Interviewer: What surface does this binder cover?

Designer: Mainly a helix and the following loop on a nuclear transport factor 2 family protein from Sphingomonadaceae. The 94-residue minibinder meets them with its third and fourth helices. All structures and binding effects here are computed predictions, not laboratory measurements.

Interviewer: The target sequence is: MSIEDNKRMALELLQASAVHDGEKFDALLHPEATYWVIGKPHLFSYGGEQTREQIVAYMSSPSIFPGGVESTIGDITAEDDRVAVEVETKGTLPDGRVYTNVYHYLMKFRDGKIIRVKEYLDTQSAAEFFSK

The starting binder, our first baseline, is: MEEVKKLLEKIKKKVSKNKKLKKLVEKLLEVVEEIESNSDTPEAFRLIIRFFRYFKEFQKDVIEEGADDEETAEIFAIIIMIAQIVLIKFLKKN

Here is the predicted structure of the unmutated complex.
């Protein structure tokens, strides 16, 4: 797989995540893939290691943001088997409340699939928004 | 899973005049029963993915049929509650 192929797949995973396209999300993952979100689980319930099944189930479920979230792709950096993507996200709840955050994703590739995702975000902002 | 069934019955009542949507809710109720019967097996994951696939089809069809914004919003709120209940029970299984 070329670095350009890896960049394309990284963006495809992020788009699938943004709209909760669980089938496409699942198809991009290596069978042994792992998914990690920054944060201590007792402080941010989504933080920590997720099983492949857990993250696929989540991405297969209906999004709380109708139609998904809006993503603005920032810088993309790639080297060897890794891609890093900066993303700004905006989601609007049905009641008009707006969620915004900034993310950094580090993805590793193996055998033409994404085998590891590390998701970094403002955990305080997320915890405050989703605790309401 | 009794909470999920009660919420699905509430949705079924709200869409009772739409044959297509009613059938989808009945299918969702059937899958919930299968998930309960298989909760401690690898089959549970596959059933949860199937449940969410039907759920998204239902959500899409409600939007396409949606002439009443208020009723549609109520149904969406219930859909999100059901999804969160299913995810919490599945994710807390470790």

What happens to a mutant with F45K in helix 3 and F90L in helix 4?

Designer: The calculation strongly disfavors it. Binder F45 rests against target E53 and V56, while binder F90 has no stable target contact. The mutant cannot be placed reliably on the target, and neither substitution can be singled out.

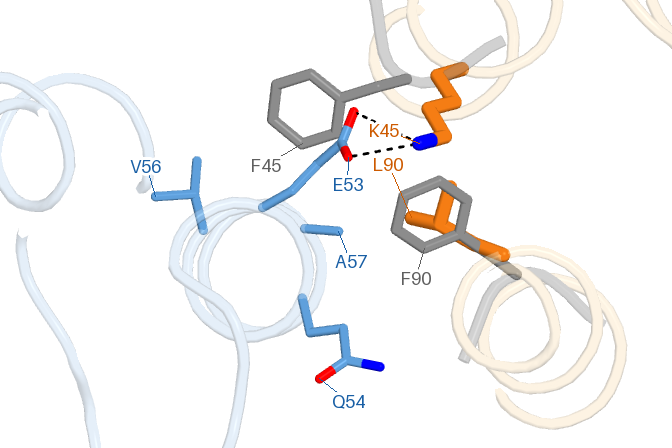
F45K and F90L near target E53, Q54, V56 and A57, with old side chains gray, new ones orange and target residues blue. Throughout, dashed lines are the polar contacts of just the one model drawn; the text counts only contacts that most of the models share.

Interviewer: And I49F with R53K, both in helix 3?

Designer: The predicted effect is strongly negative. In the baseline, I49 touches target V56 and A57, and R53 forms a salt bridge with target E23. A rigid ring might crowd the target helix, but the mutant's placement is too uncertain to tell.

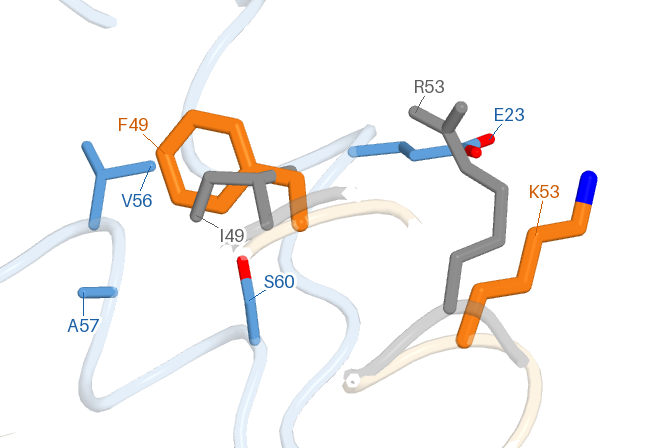
I49F and R53K with target E23, V56, A57 and S60.

Interviewer: What about L91Y, near the end of helix 4?

Designer: It is strongly favored by the calculation and becomes the baseline. Like leucine, tyrosine touches target Q54 and makes a backbone hydrogen bond to it, but it also reaches target E53 and A57. Wider coverage by the ring may outweigh binder K56 losing its packing against target S60.

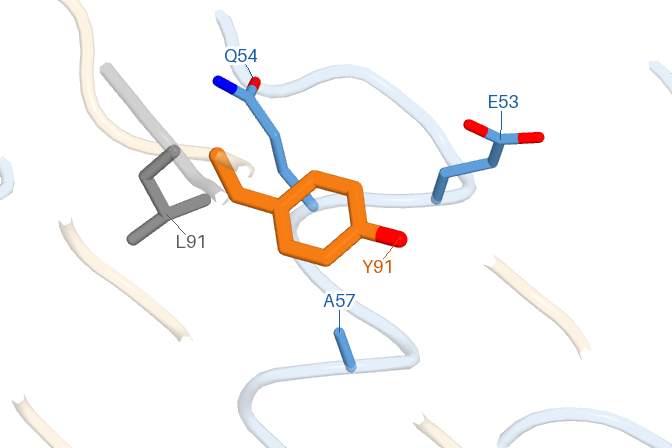
L91Y beside target E53, Q54 and A57.

Interviewer: How does F45Y with F90S fare?

Designer: It has a large negative predicted effect. No dependable complex emerges to show what becomes of the contacts at binder position 45. Both mutants replacing F90 fare badly, so that ring may support the binder's own fold, although both also change F45.

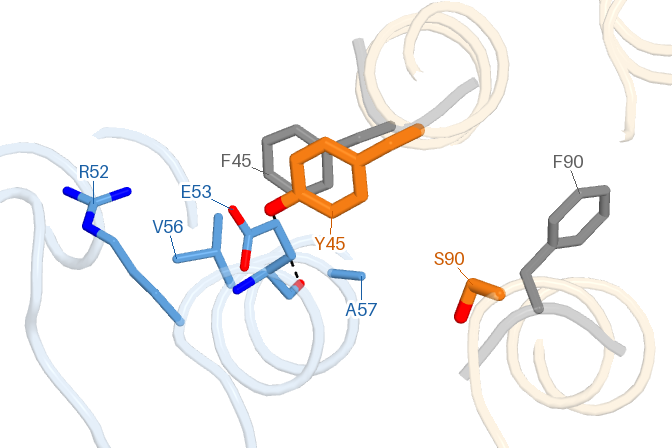
F45Y and F90S with target R52, E53, V56 and A57.

Interviewer: Suppose F45Y comes with F55L, also in helix 3?

Designer: The calculation favors this pair, and both join L91Y in the baseline. Y45 keeps contact with target E53 but loses V56. L55 reaches target P62, which F55 does not steadily touch in the preceding baseline, and binder K56 gains contact with it too. Leucine may fit the proline ring better, but neither substitution is isolated. The result also casts more suspicion on F90S in the previous mutant.

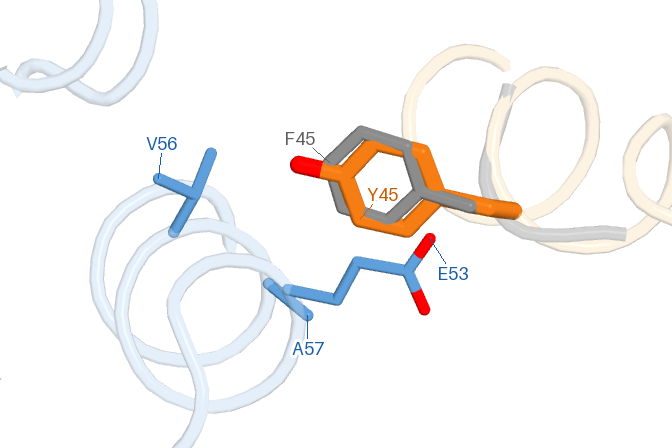
F45Y beside target E53, V56 and A57.

Interviewer: What does A83V do in helix 4?

Designer: Its predicted effect is negative. Alanine touches target P62, and valine adds target S61. Binder F52 gains contact with the proline while binder I80 loses it, suggesting that the branched side chain disturbs how the loop sits.

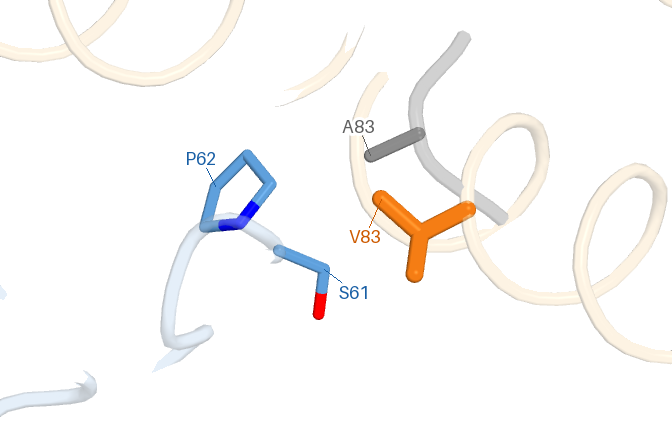
A83V with target S61 and P62.

Interviewer: And R53K together with A77D in helix 4?

Designer: The predicted effect is neutral, so the baseline stays. R53 only grazes target E23 here, whereas K53 forms a salt bridge with it. Neither residue at binder position 77 steadily meets the target. An ion pair competing with water may add little. Since lysine is tolerated here, I49F is the likelier problem in the earlier pair.

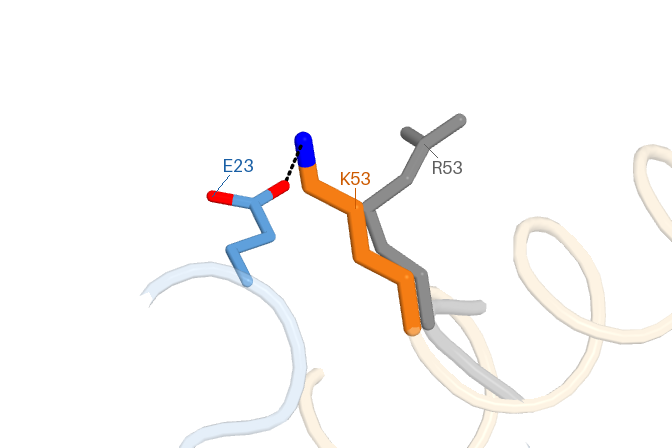
R53K beside target E23.

Interviewer: What if the substitution is Y45I?

Designer: That is heavily disfavored by the calculation. Both side chains lie against target E53, and binder F52 gains target P62, so the contacts do not explain the drop. A flat aromatic face may supply something that branched isoleucine cannot.

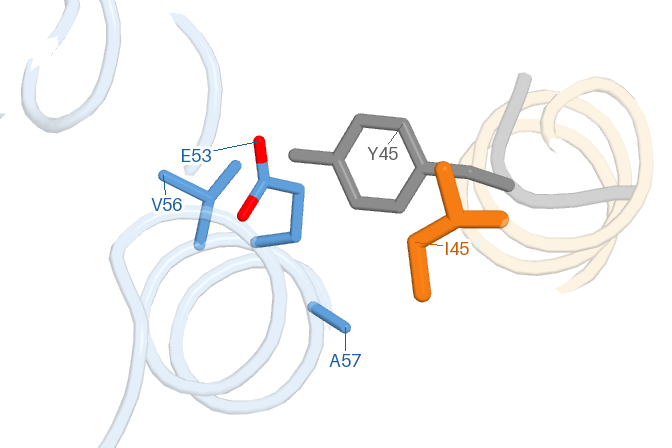
Y45I with target E53, V56 and A57.

Interviewer: How about I49L in helix 3 with I80A in helix 4?

Designer: The calculation has no real preference, and neither is kept. L49 touches target A57 just as I49 does. Shortening I80 preserves contact with target I64 but gives up target P62, which binder F52 picks up, perhaps in compensation.

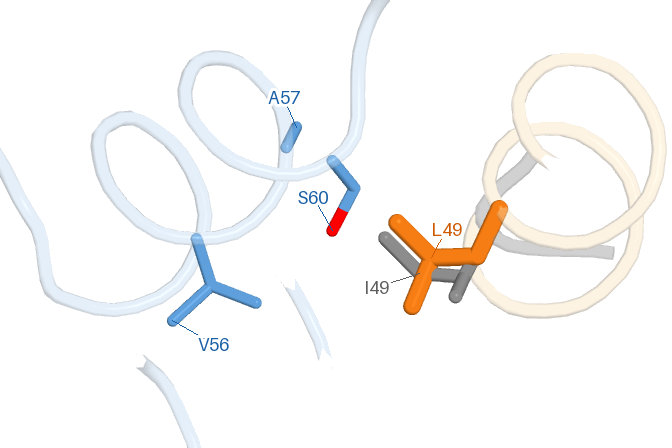
I49L near target V56, A57 and S60.

Interviewer: What comes of N94I, at the binder's tail?

Designer: A neutral predicted effect, so asparagine stays. It touches target Y46, while isoleucine instead meets target Q50, Q54 and Y58. A chain end may be too mobile for that new packing to matter much.

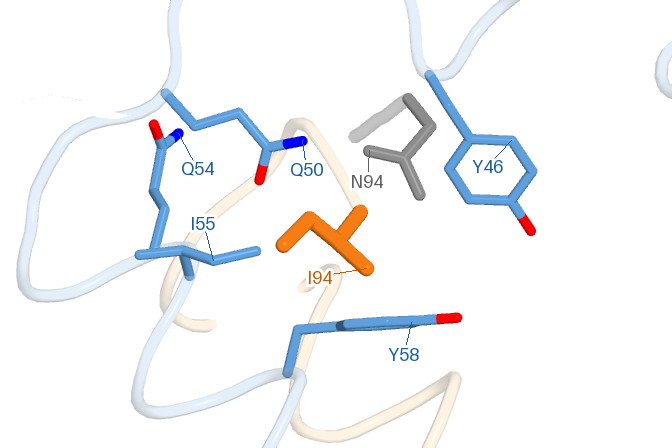
N94I, with the old binder overlaid on the new pose, near target Y46, Q50, Q54 and Y58.

Interviewer: And I49L with F52S, a turn further along helix 3?

Designer: This mutant is strongly disfavored by the calculation, which finds no trustworthy bound arrangement. In the baseline, I49 touches target A57, and F52 spans target A57, S60 and S61, where helix becomes loop. Because I49L is tolerated alongside I80A, trading that broad ring for a small polar serine is the probable cause.

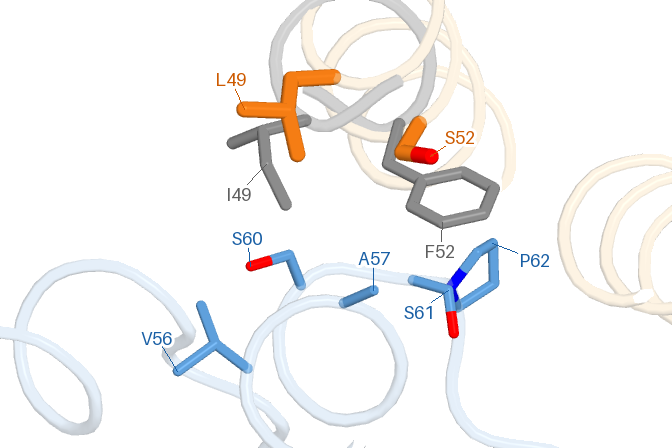
F52S and I49L with target V56, A57, S60, S61 and P62.

Interviewer: What about I79V in helix 4?

Designer: The prediction is essentially unchanged, and I79 remains. Valine is one carbon smaller but still rests on target P62, so either branched hydrophobic side chain seems adequate.

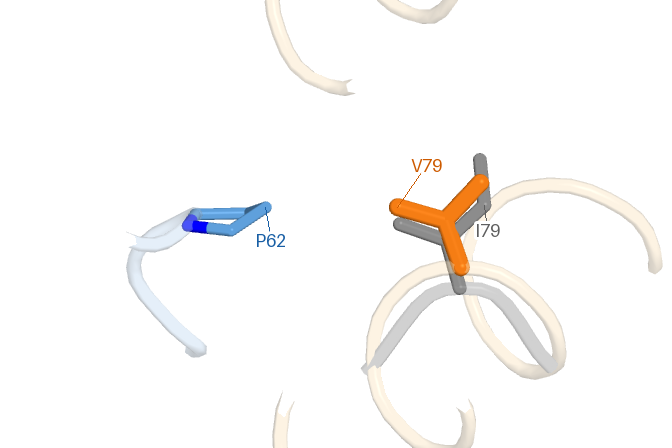
I79V beside target P62.

Interviewer: How does I80A fare with I35L in helix 2?

Designer: The predicted effect is negative. Neither I35 nor L35 holds a target contact. A80 again keeps target I64 and loses target P62, which binder F52 gains. Binder Q59 also adds a hydrogen bond to the backbone of target S63, and binder T72 meets target P94. Those gains do not explain the decline. With I80A tolerated earlier, I35L may be unsettling the binder's internal packing.

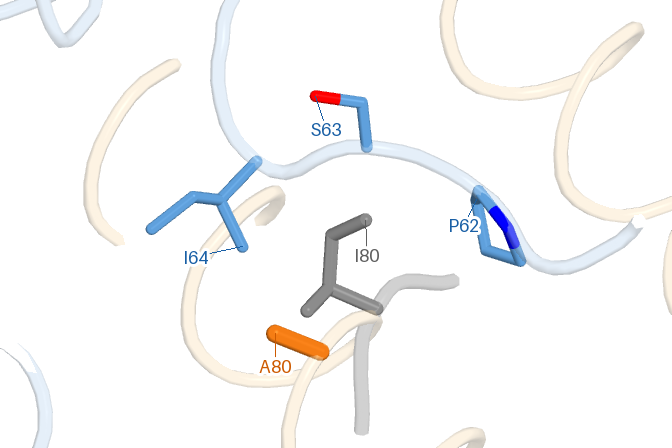
I80A with target P62, S63 and I64.

Interviewer: What happens with the reversal Y91L?

Designer: It is neither favored nor disfavored, so tyrosine stays. Leucine keeps the backbone hydrogen bond to target Q54 and the contact with target A57, though it stops packing against Q54. Tyrosine's earlier advantage apparently depends on context: with Y45 and L55 present, leucine reaches target A57, which it misses in the starting design.

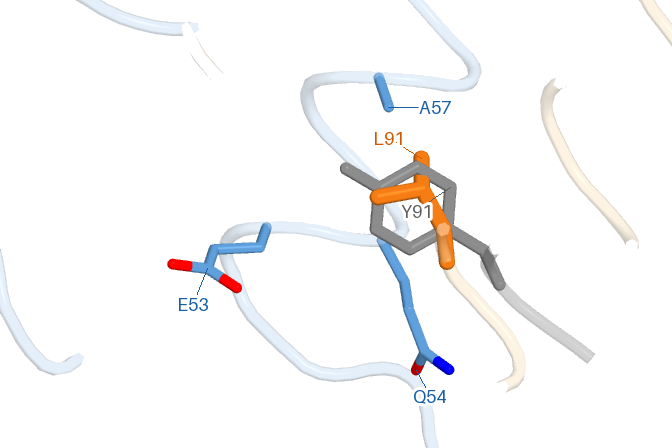
Y91L near target E53, Q54 and A57.

Interviewer: And I80Q?

Designer: Its predicted effect is neutral, leaving the baseline as it is. Isoleucine lies against target P62 and I64. Glutamine keeps the latter contact and hydrogen-bonds to the backbone of target P62 and S63. Those bonds may roughly repay the lost nonpolar packing.

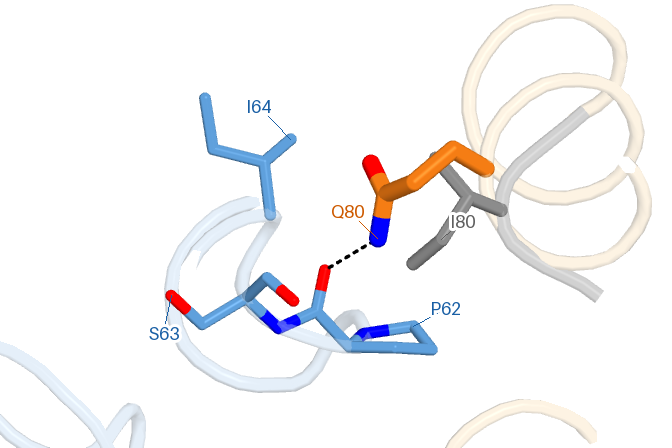
I80Q with target P62, S63 and I64.

Interviewer: What does L87Q do, further along helix 4?

Designer: The calculation disfavors it by a wide margin. Leucine covers target A57 and Y58, whereas glutamine keeps Y58, loses A57 and hydrogen-bonds to target S61. That bond probably cannot offset stripping water from an amide to put it on a largely nonpolar patch.

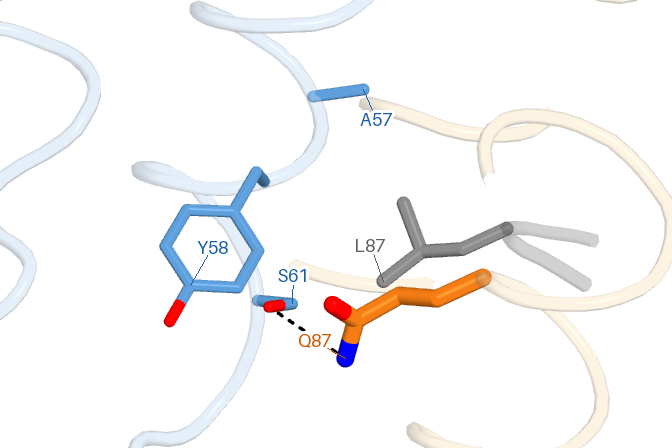
L87Q beside target A57, Y58 and S61.

Interviewer: And A83Q?

Designer: The predicted effect is negative. Glutamine retains alanine's contact with target P62 and adds packing and a hydrogen bond with target S61, while binder Q59 bonds to the backbone of target S63. However, binder Y45 loses target E53, and binder I80 loses target P62. As with valine, extra bulk here seems to displace other contacts.

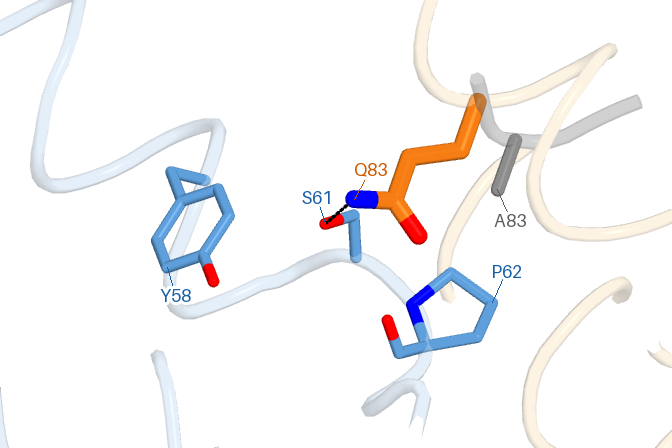
A83Q with target Y58, S61 and P62.

Interviewer: Which design comes out best overall?

Designer: The baseline carrying F45Y, F55L and L91Y. The calculation strongly favors it over the start and is confident about its interface.

Its sequence is: MEEVKKLLEKIKKKVSKNKKLKKLVEKLLEVVEEIESNSDTPEAYRLIIRFFRYLKEFQKDVIEEGADDEETAEIFAIIIMIAQIVLIKFYKKN

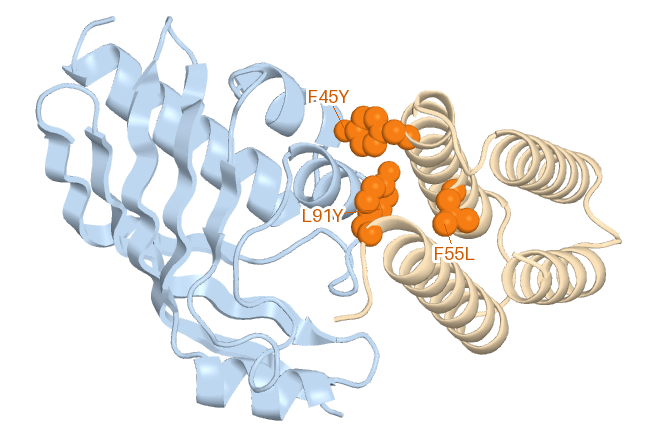
The final complex, with the target pale blue, the binder pale orange and the side chains from F45Y, F55L and L91Y as orange spheres.

Interviewer: So what does this target want from a binder?

Designer: The predictions favor nonpolar and aromatic packing along the target helix. Binder I49, F52, L87 and Y91 gather around target A57, and binder Y45 covers target E53. The preference appears to be for rings at binder positions 45 and 52, isoleucine or leucine at 49, and leucine at 87. At 91, tyrosine does well, with leucine comparable once Y45 and L55 are present.

On the loop, the favored design surrounds target P62 with binder L55, K56, I79, I80 and a small A83. K56 also hydrogen-bonds to the backbone of target H20 and S60, though no mutant tests its importance. Binder positions 53, 79, 80 and 94 allow some variation.

The predictions argue against enlarging A83, putting glutamine at 87 or isoleucine at 45, and, less certainly because the evidence comes from paired substitutions, against a ring at 49 or replacing F52, F90 or I35. Added hydrogen bonds and salt bridges bring no predicted gain in these mutants, so preserving the close fit appears to matter more.